# Substitutions in a nanobody modelled against a bacterial histidine phosphatase family protein

Target, a bacterial histidine phosphatase family protein: MKNIFCIRHGLAFHNIKAMEIGSDAYLMEECFDAPLVEKGIQQAKDLGNQWKGLNAIQIVFVSPLTRTLQTCQEIFQAHPGVKIIAHDQVKEYPQGLQICNKRREKLELEKQFPGIDFSGLDSESDEMWRDDRIEEIEELRERIEQFKTMLQELAETNIAIVSHSAYLNQFLYGTLGDESNPLKHCHPYQLEME

Starting nanobody (numbered sequentially along the chain): QVQLQESGGGLVQAGGSLRLSCAAAGRLSSGSRMGWFRQAPGKEREFVGTMKLSDGTPYYADSVKGRFIISRDNAKNTVYLQMNSLKPEDTAVYYCAALETGYNRFQYDLYWGQGTQVTVSS

All structures and effects on binding described here were computational predictions, and none was measured in the laboratory.

## Mutant 1: changes to Val33, Ser105 and Trp106

Valine in place of the nanobody's Arg33, serine in place of Arg105 and tryptophan in place of Phe106 were predicted to weaken binding greatly. Arg33 (CDR1) and Arg105 (CDR3) had formed salt bridges with target Asp24 and Glu179, respectively, while Phe106 had rested against target Tyr93, Ala166 and Leu176. The mutant could not be placed reliably, perhaps because it lacked both charge pairs and carried a larger ring. The starting design remained the template.

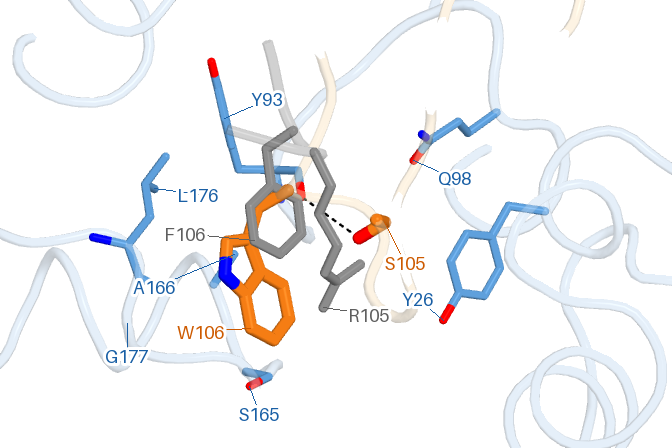
Tryptophan in place of Phe106 and serine in place of Arg105 near target Tyr93, Ala166 and Leu176, with old side chains gray, new ones orange and target residues blue. Throughout, dashed lines are the polar contacts of just the one model drawn; the text goes by what most predictions agree on, which may be fewer bonds.

## Mutant 2: changes to Phe59, Pro105 and Arg110

Computed binding went down sharply with phenylalanine in place of Tyr59, proline in place of Arg105 and arginine in place of Leu110. Tyr59 (CDR2) had lain against target Ile21 and Asp24, and Leu110 (CDR3) against target Leu97 and Ile134. No dependable complex emerged. A charge on that hydrophobic patch, or a proline constraining the loop, may have been responsible.

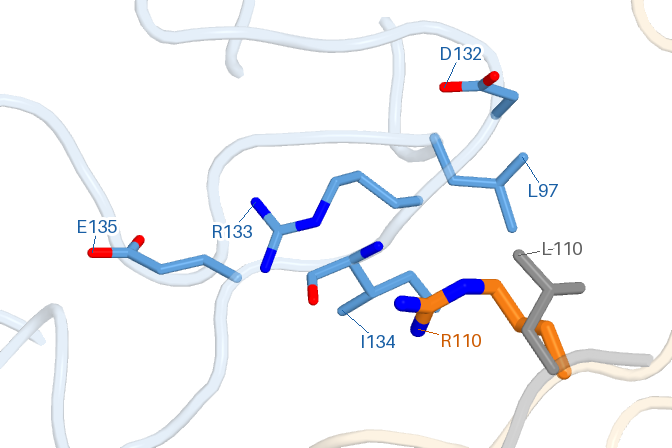
Arginine in place of Leu110, overlaid on the template's pose near target Leu97 and Ile134.

## Mutant 3: changes to Arg52, Ser105 and Leu108

Arginine in place of Lys52, serine in place of Arg105 and leucine in place of Tyr108 were predicted to strengthen binding. Ser105 traded the salt bridge with target Glu179 for a hydrogen bond, and Leu108 preserved the contact with target Ile134. Neither residue at CDR2 position 52 had a steady partner. Binder Phe106 also reached Glu179, and binder Glu46 no longer sat near the like charge of target Glu29. No single change could be credited, and all three entered the template.

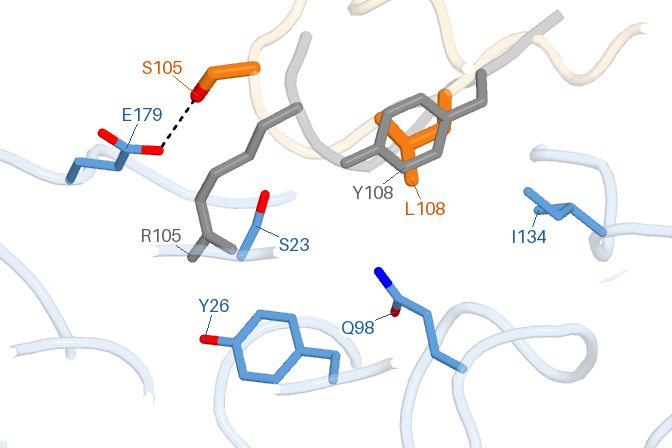
Leucine in place of Tyr108 and serine in place of Arg105, with target Ile134 and Glu179.

## Mutant 4: changes to Ile59 and Glu110

With isoleucine in place of Tyr59 and glutamate in place of Leu110, the mutant came out far behind in the prediction. Tyr59 had touched target Ile21, and Leu110 had nestled among target Leu97, Arg133 and Ile134. The new binding mode was uncertain, but burying a carboxylate beside hydrophobic side chains was probably costly.

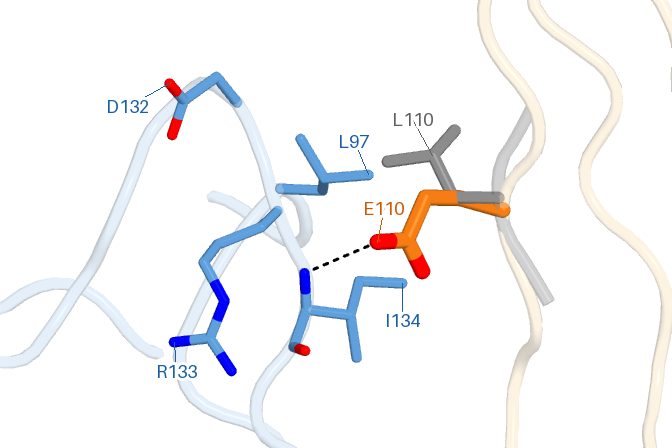
Glutamate in place of Leu110, with target Leu97, Arg133 and Ile134.

## Mutant 5: changes to Ile99 and Glu101

Isoleucine in place of Leu99 and glutamate in place of Thr101, both in CDR3, were predicted to boost binding. Leu99 had only grazed target Leu27 and Leu97, whereas the β-branched isoleucine settled against Leu97. Glu101, longer than the unpartnered threonine, reached target Ser23 with a hydrogen bond, and binder Phe106 gained contact with target Tyr93. Either change may have helped, and both were carried forward.

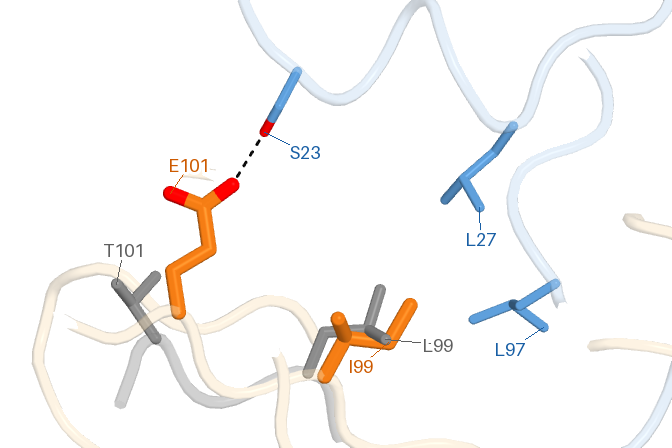
Isoleucine in place of Leu99 and glutamate in place of Thr101, with target Ser23, Leu27 and Leu97.

## Mutant 6: changes to Ser101 and Ile110

Serine in place of Glu101 and isoleucine in place of Leu110 were expected to give a much weaker binder. The short serine lost the hydrogen bond to target Ser23, while Ile110 still met target Leu97 and Ile134 but not Arg133. Binder Ile99 also left Leu97, and binder Glu46 again approached target Glu29. Shape may therefore have mattered at position 110, although its effect was not isolated.

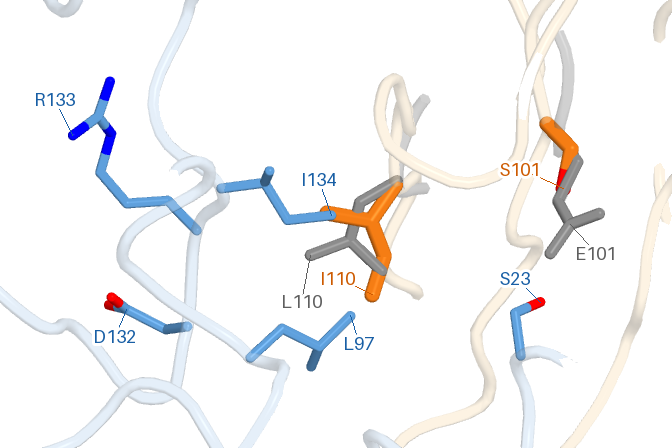
Isoleucine in place of Leu110 and serine in place of Glu101, with target Ser23, Leu97 and Arg133.

## Mutant 7: changes to His52, His59 and Leu99

Computed binding was about unchanged with histidine in place of both Arg52 and Tyr59 and leucine in place of Ile99. In this template Arg52 formed a salt bridge with target Asp24. His52 only brushed that aspartate, but His59 kept the tyrosine's contacts and added a hydrogen bond to it, possibly compensating. Leu99 sat more loosely on target Leu97, and binder Glu101 lost target Ser23. The template was retained.

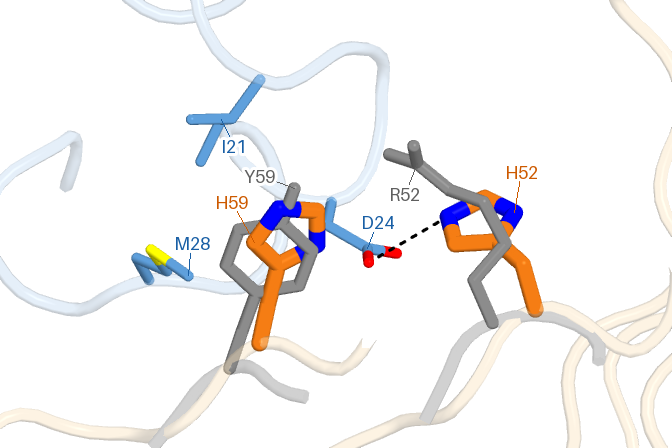
Histidine in place of Tyr59 and Arg52, with target Ile21 and Asp24.

## Mutant 8: changes to Tyr99 and Phe103

Tyrosine in place of Ile99 and phenylalanine in place of Tyr103 were predicted to diminish binding severely. The bulkier Tyr99 leaned on target Leu27 instead of Leu97, and Phe103, lacking a hydroxyl, lost the hydrogen bond to target Asp178. Hydrogen bonds from binder Arg33 to target Ser23 and from binder Ser105 to target Glu179 also disappeared, suggesting a wider disturbance.

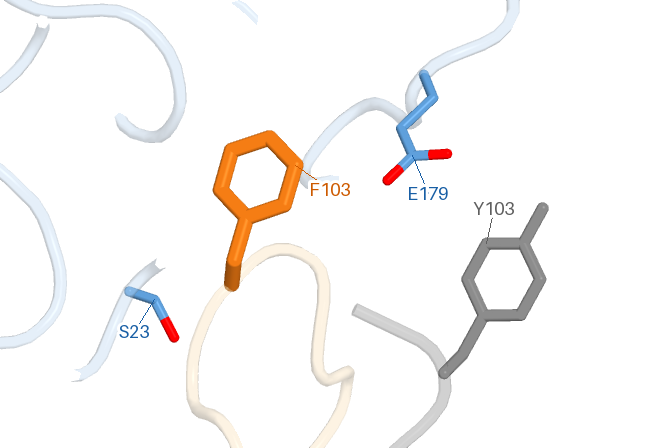
Phenylalanine in place of Tyr103 near target Ser23 and Glu179, with the template overlaid on the new pose.

## Mutant 9: changes to Tyr33, Phe59 and Gln101

The mutant with tyrosine in place of Arg33, phenylalanine in place of Tyr59 and glutamine in place of Glu101 fell far behind in the prediction. Arg33 had paired with target Asp24 and, like Glu101, hydrogen-bonded to target Ser23. Loss of the salt bridge was a plausible cause, but the model was too uncertain to show new contacts.

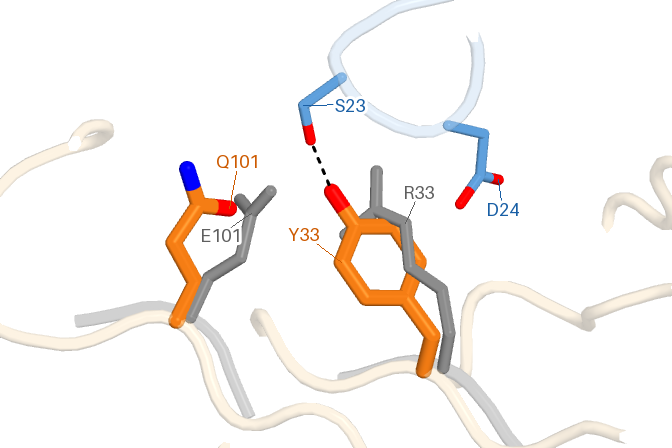
Tyrosine in place of Arg33 and glutamine in place of Glu101, with target Ser23 and Asp24.

## Mutant 10: changes to Asp104 and Gln110

Aspartate in place of Asn104 and glutamine in place of Leu110 sent computed binding steeply down. Asn104 had lain against target Glu179, which would tend to repel an aspartate, and glutamine offered a polar amide where leucine had covered target Leu97 and Ile134. Without a trustworthy complex, both explanations remained inferences.

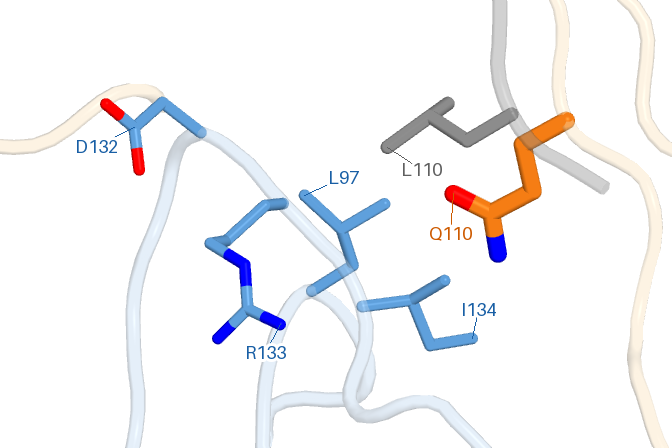
Glutamine in place of Leu110, with target Leu97 and Ile134.

## Mutant 11: changes to Ser50 and Ile105

Serine in place of Thr50 and isoleucine in place of Ser105 were predicted to weaken binding. Position 50 (CDR2) made only glancing contact with target Asp24 before and after. Ile105 still touched target Glu179 but lost the serine's backbone and side-chain hydrogen bonds to it, which seemed the likelier cause.

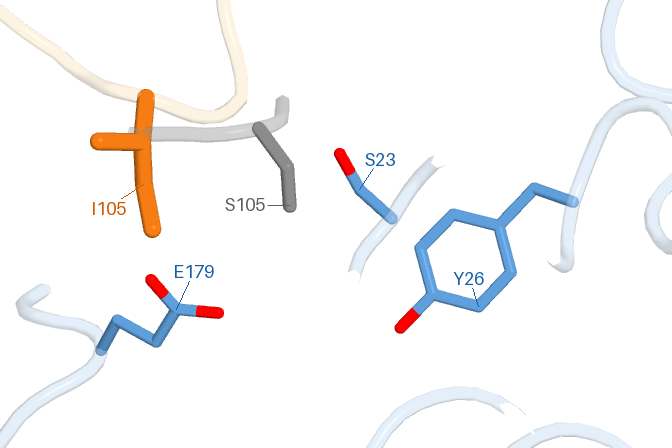
Isoleucine in place of Ser105, with target Ser23, Tyr26 and Glu179.

## Mutant 12: changes to Phe50 and Gln110

With phenylalanine in place of Thr50 and glutamine in place of Leu110, the nanobody was expected to be a far weaker binder. Its position on the target was unresolved. Glutamine again removed the leucine from the hydrophobic patch, and a ring may have crowded the space where Thr50 had skimmed target Asp24 and Leu27.

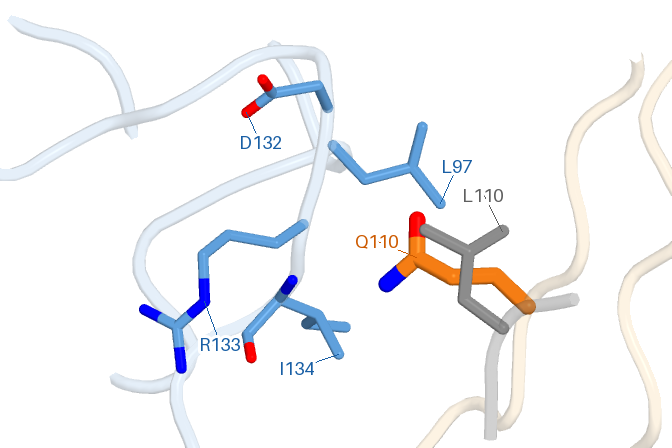
Glutamine in place of Leu110 beside target Leu97, Arg133 and Ile134.

## Mutant 13: changes to Lys59 and Trp103

Lysine in place of Tyr59 and tryptophan in place of Tyr103 were predicted to diminish binding greatly. Lys59 maintained contact with target Ile21 and Asp24 but formed no salt bridge. Trp103 lost the hydrogen bond to target Asp178 and scarcely reached target Gly177, hinting, as in mutant 8, that the tyrosine hydroxyl was useful.

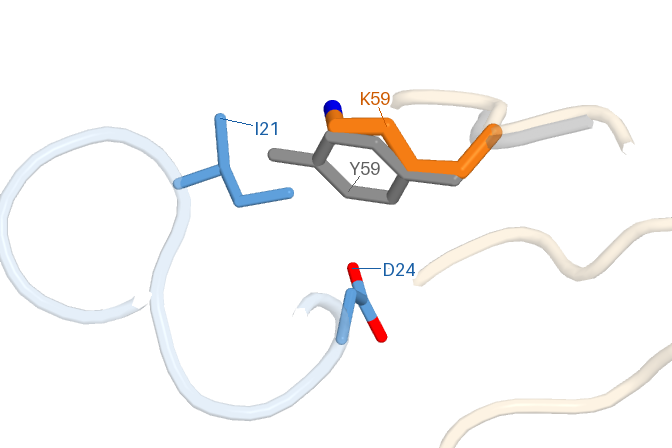
Lysine in place of Tyr59, with target Ile21 and Asp24.

## Mutant 14: changes to Ile52 and His105

Isoleucine in place of Arg52 and histidine in place of Ser105 came out behind in the prediction. The salt bridge to target Asp24 and the hydrogen bonds to target Glu179 gave way to marginal contacts. Binder Phe37 gained contact with target Leu27, and binder Tyr59 hydrogen-bonded to the backbone of target Ile21, apparently without making up the loss.

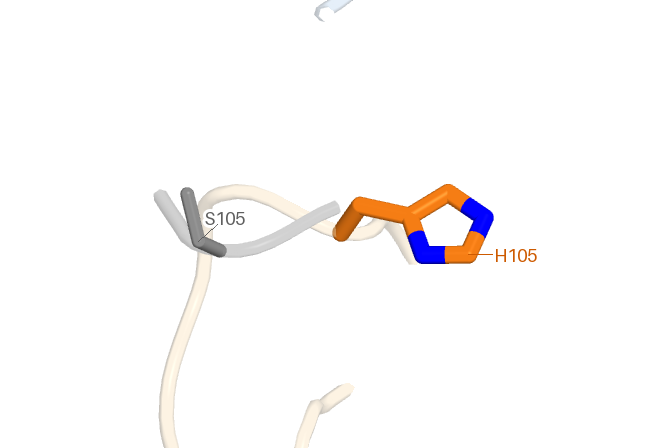
Histidine in place of Ser105, with the template overlaid on the new pose and no target residue near enough to draw.

## Mutant 15: changes to Ser104 and Asn106

Serine in place of Asn104 and asparagine in place of Phe106 left computed binding essentially level. Asn106 kept the ring's contacts with target Tyr93 and Ala166 and added a hydrogen bond to the Tyr93 backbone. The smaller Ser104 largely withdrew from target Glu179, so a gain and a loss may have cancelled. The template stayed as it was.

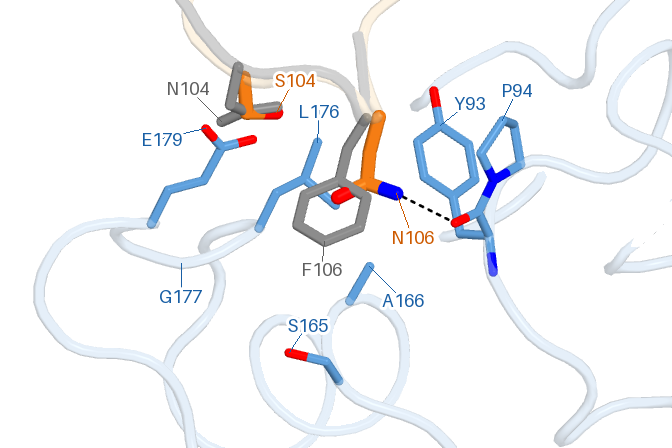
Asparagine in place of Phe106 and serine in place of Asn104, with target Tyr93, Ala166 and Glu179.

## Mutant 16: changes to Asn33, Phe50 and Val106

Asparagine in place of Arg33, phenylalanine in place of Thr50 and valine in place of Phe106 were predicted to weaken binding markedly. Asn33 hydrogen-bonded to target Asp24 but lost the salt bridge and the link to target Ser23. Phe50 rested on target Leu27, Val106 met target Tyr93 and Leu176 but not Ala166, and binder Ser105 lost a hydrogen bond to target Glu179. The new nonpolar contacts apparently could not replace the polar ones.

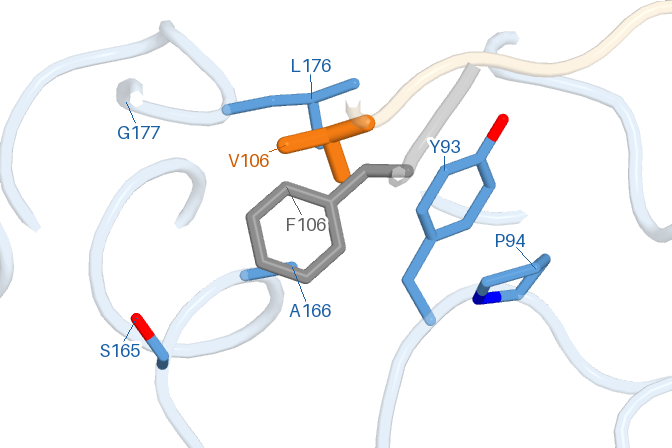
Valine in place of Phe106, with target Tyr93, Ala166 and Leu176.

## Mutant 17: changes to Phe59 and Asn106

With phenylalanine in place of Tyr59 and asparagine in place of Phe106, computed binding went up. Phe59 preserved the contacts with target Ile21 and Asp24, and Asn106 again added a hydrogen bond to the backbone of target Tyr93. Binder Asn104, absent from mutant 15, gained contact with target Leu176. Either its retention or Phe59 could have explained the difference from that mutant. Both changes were kept.

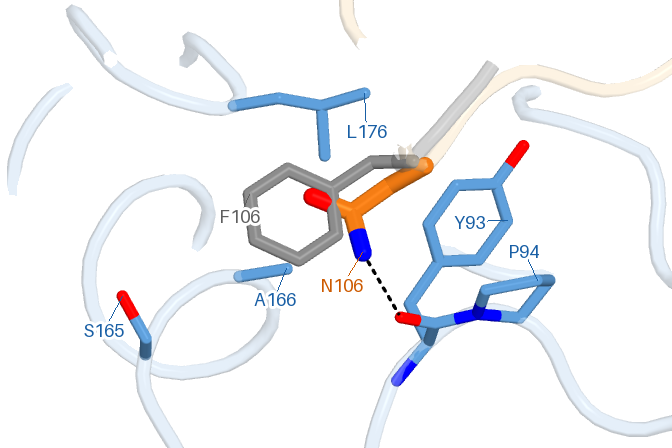
Asparagine in place of Phe106, with target Tyr93, Ala166 and Leu176.

## The combined changes and what the predictions favored

Mutant 17 was the best design overall and came out far ahead of the start in the prediction, with a confidently modelled interface. It had acquired Arg52, Phe59, Ile99, Glu101, Ser105, Asn106 and Leu108.

Final sequence: QVQLQESGGGLVQAGGSLRLSCAAAGRLSSGSRMGWFRQAPGKEREFVGTMRLSDGTPFYADSVKGRFIISRDNAKNTVYLQMNSLKPEDTAVYYCAAIEEGYNSNQLDLYWGQGTQVTVSS

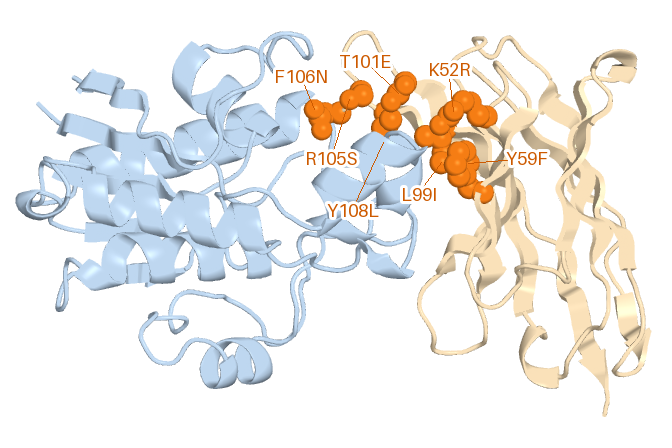
The final complex, with the target pale blue, the binder pale orange and side chains differing from the start as orange spheres.

The predictions favored arginines at binder positions 33 and 52 facing target Asp24, an aromatic ring at 59 over target Ile21, and Glu101 reaching target Ser23. The target's hydrophobic patch around Leu97 and Ile134 suited the binder's aliphatic Ile99, Leu108 and Leu110. Compact polar side chains were favored at 104 to 106, hydrogen-bonding to target Glu179 and the backbones of target Gly177 and Tyr93. Framework residues Phe37, Glu44, Arg45, Phe47 and Trp112 also carried the interface but were never varied.

The predictions disfavored replacing binder Arg33, Tyr103 or Leu110, especially with a charged or polar residue at 110, and exchanging Ser105 for something bulkier. Because every mutant combined changes, these preferences were inferred from recurring patterns and were not established for single residues.